Nanobody substitutions against an XRE family transcriptional regulator

The starting design was a nanobody directed at an XRE family transcriptional regulator from Alphaproteobacteria.

Starting nanobody: ELQLVESGGGLVQAGGSLTVSCAASGDISGILLVGWSRQAPGKERELVAEISSDGSTSYADTVKGRFTISRDNAKNTLYLQMNSLKPEDTAMYYCAAVEYDDGRLLAHWGQGTQVTVSG

Target: MSRASSIKAAANGRKSRIAPVDFTLFALFLEARRIHRGKSPTRVAKEADVEVDAVFRAARGRDPGLDEFLALCAWIGEEPALFLKKEVRHGQARCL

The predicted pose of the binder on its target:
């Protein structure tokens, strides 16, 4: 819940440098979960209650829109915070 | 733990071709999704190509028609054939794999191989 609030604050037109979404990682998780569940992009869109174009944008590593991102996170079954970029500083490597 | 090692990067002239490879330390035939991403200096990492466990492929619009992803399950190796290369294809190319383990998705990344397109 607090992580979803952080994402909403970042997307509310606020000029911020805090961790934007890593849409490459998001696309990989979305597509992997879709394949795991045996669902078409159209079925994902229906189940997540988003436009199918948002699913295609997300699958290609593009921003699907904030509400769509949150809905697809719920569909994937992961907290939105998982997909926030880390600062590019030494000593913090979470790319597994 | 799955380990991924990229190779085959190098310097190539615009219009040329290059194939990069990703050797996996384990069986990739059951891995849900394997693919390539790239990161150019000063740019965000972007998805390039994916191939799923059922053989379906997907490509970024910027590479469609020029790049071909494939895999050789017997060799546990993923390939990206790059044709008609452009200077904007210059990037570090990373292999990625996403597997399902005990209810969770796990992403693995290689260390990358540099592709530089001159001209």
């Amino acid at each position: 819940m607090s992580r979803a609030s952080s994402i909403k604050a970042a997307a509310n037109g606020r000029k911020s440098r805090i961790a934007p979404v890593d849409f490459t990682l998001f696309a990989l998780f979305l597509e992997a979960r879709r394949i795991h569940r045996g669902k078409s992009p159209t079925r994902v869109a229906k189940e997540a209650d988003v436009e199918v174009d948002a699913v295609f944008r997300a699958a290609r590593g593009r921003d699907p829109g904030l509400d769509e991102f949150l809905a697809l996170c719920a569909w994937i079954g992961e907290e939105p915070a998982l997909f926030l970029k880390k600062e590019v500083r030494h000593g913090q490597a979470r790319c597994l | 733990e799955l380990q991924l090692v990229e190779s085959g990067g190098g310097l190539v002239q615009a219009g040329g071709s290059l194939t990069v490879s990703c050797a996996a330390s384990g069986d990739i035939s059951g891995i849900l999704l394997v693919g390539w991403s790239r990161q150019a200096p000063g740019k965000e990492r972007e998805l390039v190509a994916e191939i799923s466990s059922d053989g379906s492929t997907s490509y970024a619009d910027t590479v469609k028609g020029r790049f071909t992803i494939s895999r050789d399950n017997a060799k546990n190796t993923l390939y990206l054939q790059m044709n008609s290369l452009k200077p904007e294809d210059t990037a570090m190319y990373y292999c990625a794999a996403v597997e399902y383990d005990d209810g969770r998705l796990l992403a693995h990344w290689g260390q990358g191989t540099q592709v530089t397109v001159s001209g």

The nanobody sat against a mostly helical surface. Its CDR residues Leu32, Leu33, Ser52, Val98, Tyr100, Leu105 and Ala107 covered the target from Leu28 to His36. In the framework, Leu47 and Trp109 met target Leu28, while Glu44 and Arg45 formed salt bridges with target Lys85 and Asp22. Binder Glu50 lay near target Glu31, and binder Lys64 near target Arg60, both like-charged pairs. Numbering is sequential along each chain and follows no antibody scheme. All structures here were computed, so every effect on binding is a prediction rather than a measurement.

1. L32F with L105D was predicted to destabilize the complex severely. The leucines had covered target Phe29, Ala32, Arg33 and His36, but this candidate could not be placed reliably, so no new contacts explain the loss. The starting design remained the current lead.

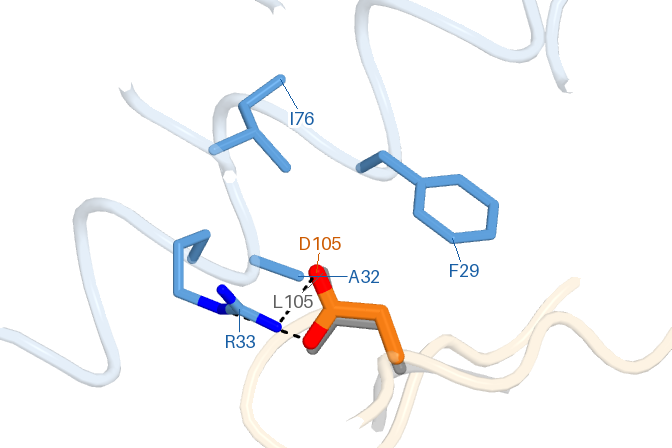
L105D is shown near target Phe29, Ala32 and Arg33, with the old side chain gray, the new one orange and target residues blue. Here and below, any dashes link polar atoms that lie close in one sampled model; some don't hold up in repeat predictions, and the text doesn't count them.

2. The pair L32N and Y100F was predicted to be damaging. Asn32 kept target Ala32 but lost His36, and binder Leu33 left target Ile35. Phe100 reached target Arg33 as well as His36, apparently too little to offset the lost packing.

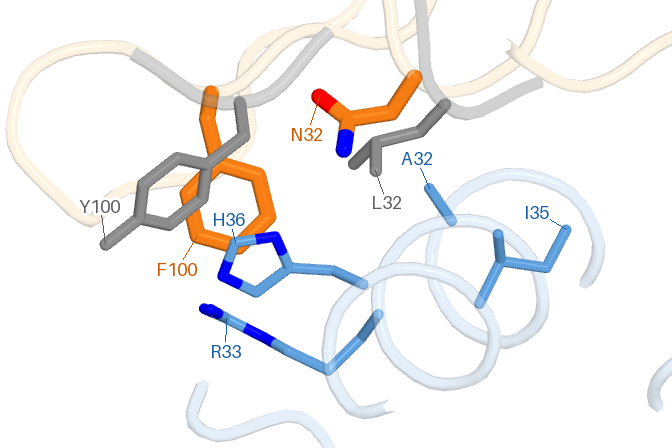
L32N and Y100F appear beside target Ala32, Arg33, Ile35 and His36.

3. Combining S52E and Y100R was predicted to destabilize the complex. Glu52 kept target Ile35 and added a salt bridge to Arg34, while Arg100 still lay against target His36. The binder shifted, however, and these local contacts do not explain the decline.

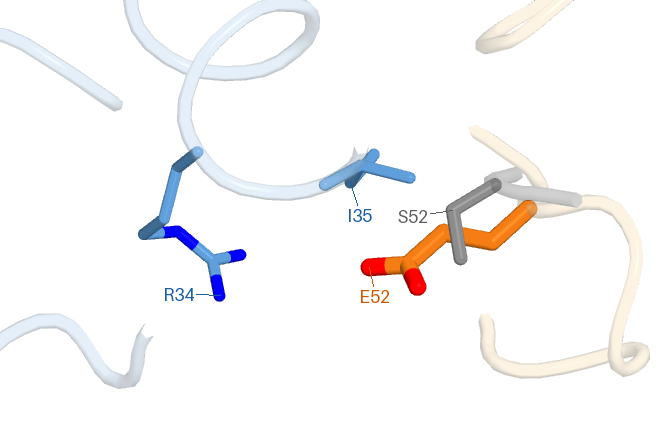
S52E is drawn with target Arg34 and Ile35.

4. For V98I with L105D, the predicted effect was damaging. Ile98 added target Phe29 to its contacts. Asp105 formed a salt bridge with target Arg33 but lost Ala32, suggesting that a charge pair may not repay the cost of putting a carboxylate on a nonpolar patch.

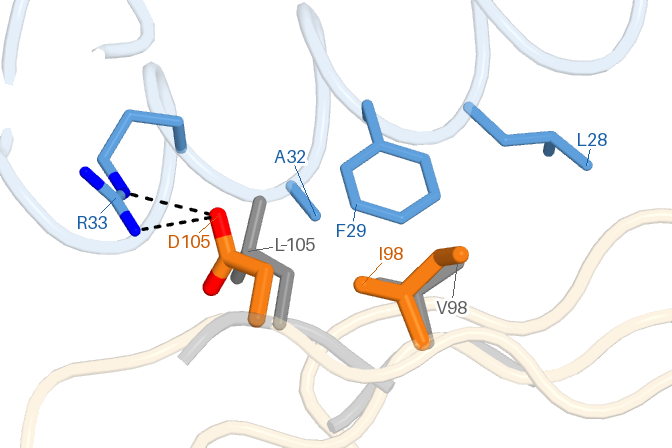
V98I and L105D are shown with target Leu28, Phe29, Ala32 and Arg33.

5. Together, L33F and E50N were predicted to be highly damaging. Leu33 had rested on target Leu28, Glu31 and Ile35, where a rigid ring might fit poorly. With no dependable model of the complex, neither substitution could be singled out.

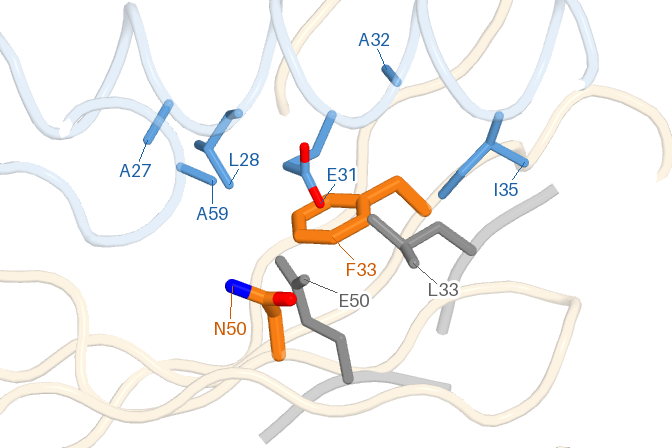
L33F and E50N appear with target Leu28, Glu31, Ile35 and Ala59.

6. L32Y and L105F were predicted to destabilize the complex greatly. Tyr32 hydrogen-bonded to the target backbone at Ile35 and His36, and Phe105 extended to His36. Yet the binder moved and its Leu33 lost target Ile35, so the larger rings may have disturbed the overall fit.

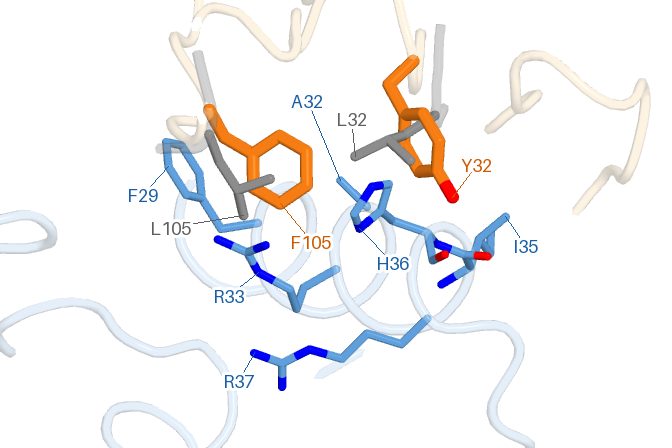
L32Y and L105F are drawn against target Phe29, Ala32, Arg33, Ile35 and His36.

7. E50M with D101V was predicted to stabilize the complex. Met50 lay against target Leu28 and Glu31, plausibly replacing charge repulsion with packing. Position 101 made no lasting target contact before or after, although its contribution cannot be excluded. Binder Leu33 traded target Ile35 for Ala32, and binder Leu47 lost target Leu28. This candidate became the current lead.

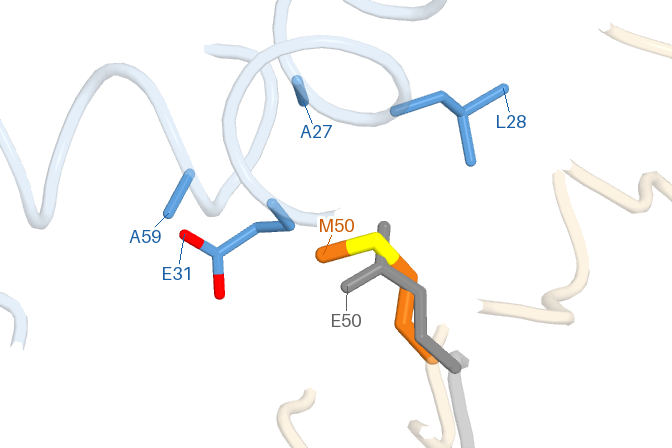
E50M is shown among target Ala27, Leu28, Glu31 and Ala59.

8. The substitutions M50I and L105W were predicted to be severely damaging. Ile50 only grazed the target residues that methionine had covered. Trp105 added target His36, but binder Leu32 lost target Ala32, perhaps because the bulky indole crowded their shared surface.

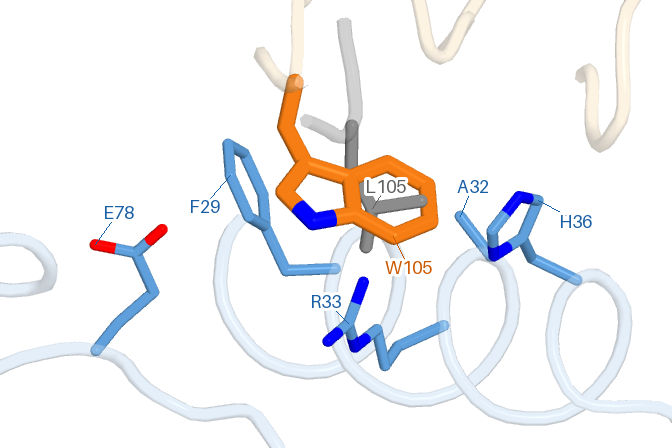
L105W appears beside target Phe29, Ala32, Arg33 and His36.

9. Pairing M50W with L105M was predicted to destabilize the complex. Trp50 kept target Glu31 and exchanged Leu28 for Ile35, while Met105 retained all of leucine's partners. Either the altered packing at 50 or the greater flexibility at 105 could have been responsible.

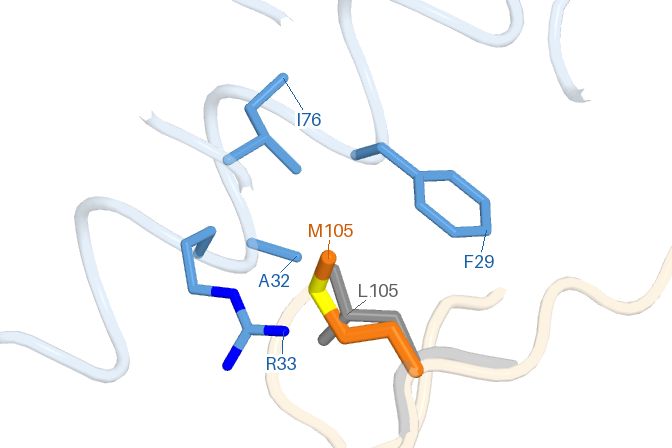
L105M is drawn with target Phe29, Ala32 and Arg33.

10. With M50E and L105F, the complex was predicted to be strongly destabilized. Glu50 again placed a negative charge near target Glu31, probably restoring repulsion. Phe105 gained target His36, but binder Leu33 lost target Ala32, so both substitutions may have contributed.

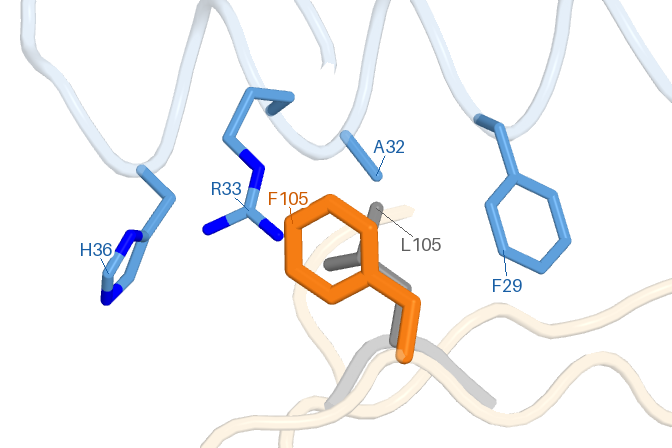
L105F is shown against target Phe29, Ala32, Arg33 and His36.

11. The candidate carrying L32F and L33R was predicted to be far less stable in complex. The leucines had covered target Leu28, Glu31, Ala32 and His36. Added bulk and charge may have spoiled that fit, but the new binding geometry was too uncertain to tell.

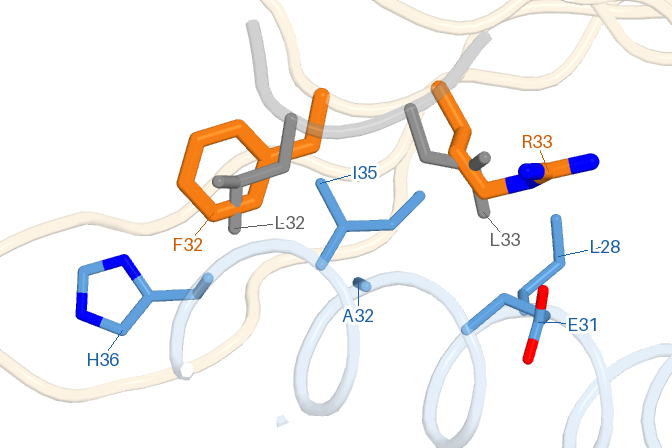
L32F and L33R appear with target Leu28, Glu31, Ala32, Ile35 and His36.

12. M50N together with V98M was predicted to be advantageous. Met98 reached target Phe29 while keeping Leu28 and Ala32. Asn50 merely brushed target Leu28 but kept its position uncharged. Binder Leu33 returned from target Ala32 to Ile35, and binder Leu47 regained target Leu28. The added packing may have outweighed what position 50 gave up, and both substitutions entered the current lead.

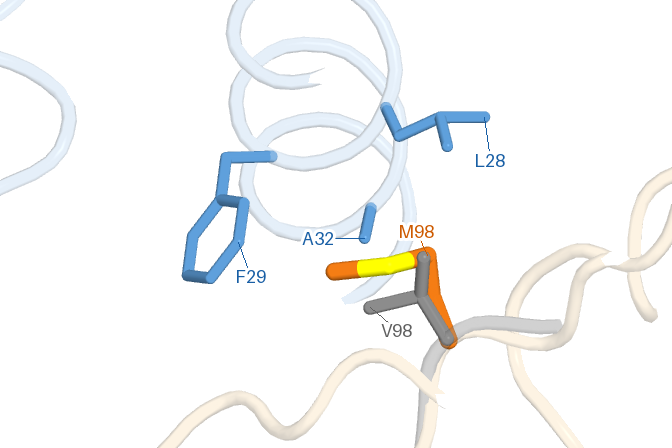
V98M is drawn beside target Leu28, Phe29 and Ala32.

13. L33Q plus S52G was predicted to be damaging. Gln33 hydrogen-bonded to the backbone of target Leu28 but gave up packing on Leu28 and Ile35, and Gly52 scarcely reached Ile35. Although binder Asp54 now met that isoleucine, the loss of nonpolar coverage probably mattered more.

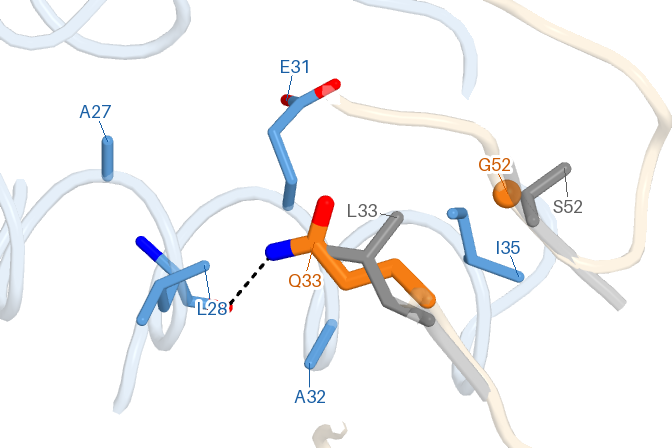
L33Q and S52G are shown with target Leu28, Glu31 and Ile35.

14. Introducing V34L and E99Q was predicted to stabilize the complex. Neither position held a steady target contact before or after, but binder Leu32 gained target Ile35. An indirect adjustment of the loops is possible, though the contacts do not establish it. The current lead took on both substitutions.

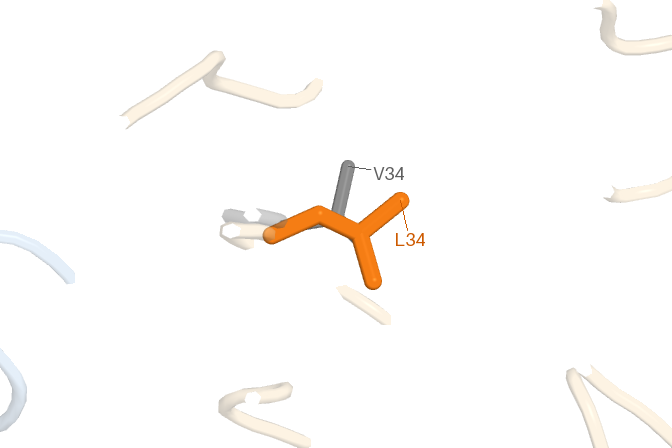
V34L is shown with no target residue near enough to draw.

15. For M98V with L105H, the prediction was a large destabilization. Val98 no longer reached target Phe29, and binder Leu32 and Leu33 both lost target Ile35. His105 kept leucine's partners, but its polar ring may have suited them less well.

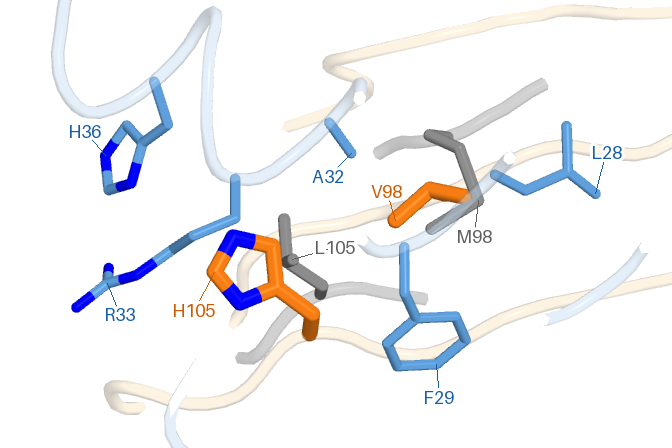
M98V and L105H appear against target Leu28, Phe29, Ala32 and Arg33.

16. L33K and L105V were jointly predicted to be very damaging. The leucines had covered much of the target helix, including Leu28, Phe29 and Ile35. A charged residue and a shorter one could each weaken that packing, but no trustworthy placement emerged to confirm this.

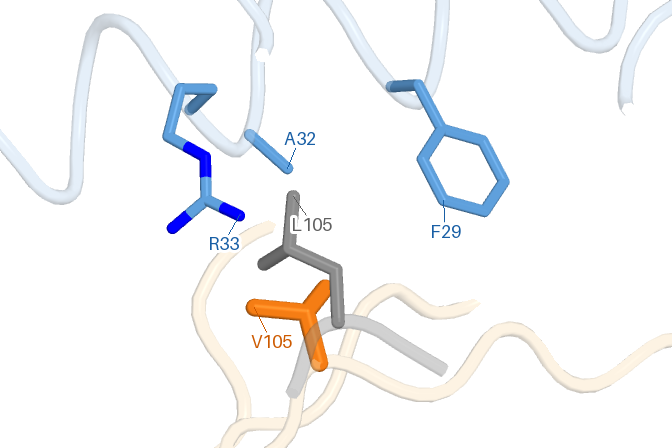
L105V is overlaid on the earlier design's pose, beside target Phe29, Ala32 and Arg33.

The best design overall was candidate 14, predicted to form a far more stable complex than the start, with a confidently modelled interface. Relative to the start, it carried V34L, E50N, V98M, E99Q and D101V.

Final nanobody: ELQLVESGGGLVQAGGSLTVSCAASGDISGILLLGWSRQAPGKERELVANISSDGSTSYADTVKGRFTISRDNAKNTLYLQMNSLKPEDTAMYYCAAMQYVDGRLLAHWGQGTQVTVSG

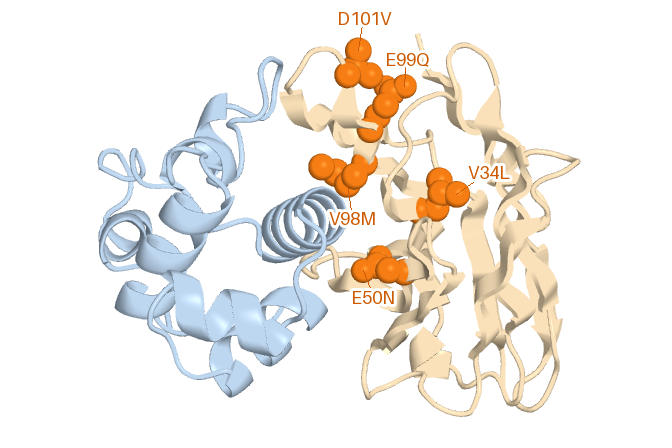
The whole final complex shows the target in pale blue and the binder in pale orange, with side chains that differ from the start as orange spheres.

Against this target, the predictions favored aliphatic side chains covering the helix from Leu28 to His36. On the binder, this meant leucines at 32, 33 and 105 and a methionine at 98 reaching target Phe29. Every candidate that replaced one of those leucines fared worse, although substitutions always came in pairs, so individual effects remain inferences. Binder Ser52 and Tyr100 covered target Ile35 and His36. Framework Leu47 and Trp109 added packing, and Glu44 and Arg45 supplied salt bridges, but these four were never varied.

The predictions also favored an uncharged methionine or asparagine at binder position 50, near target Glu31, while any benefit from binder Leu34, Gln99 and Val101 was presumably indirect. They argued against a negative charge at 50, against aromatic, polar or charged replacements for the three interface leucines, and against trading nonpolar packing for an extra hydrogen bond or salt bridge.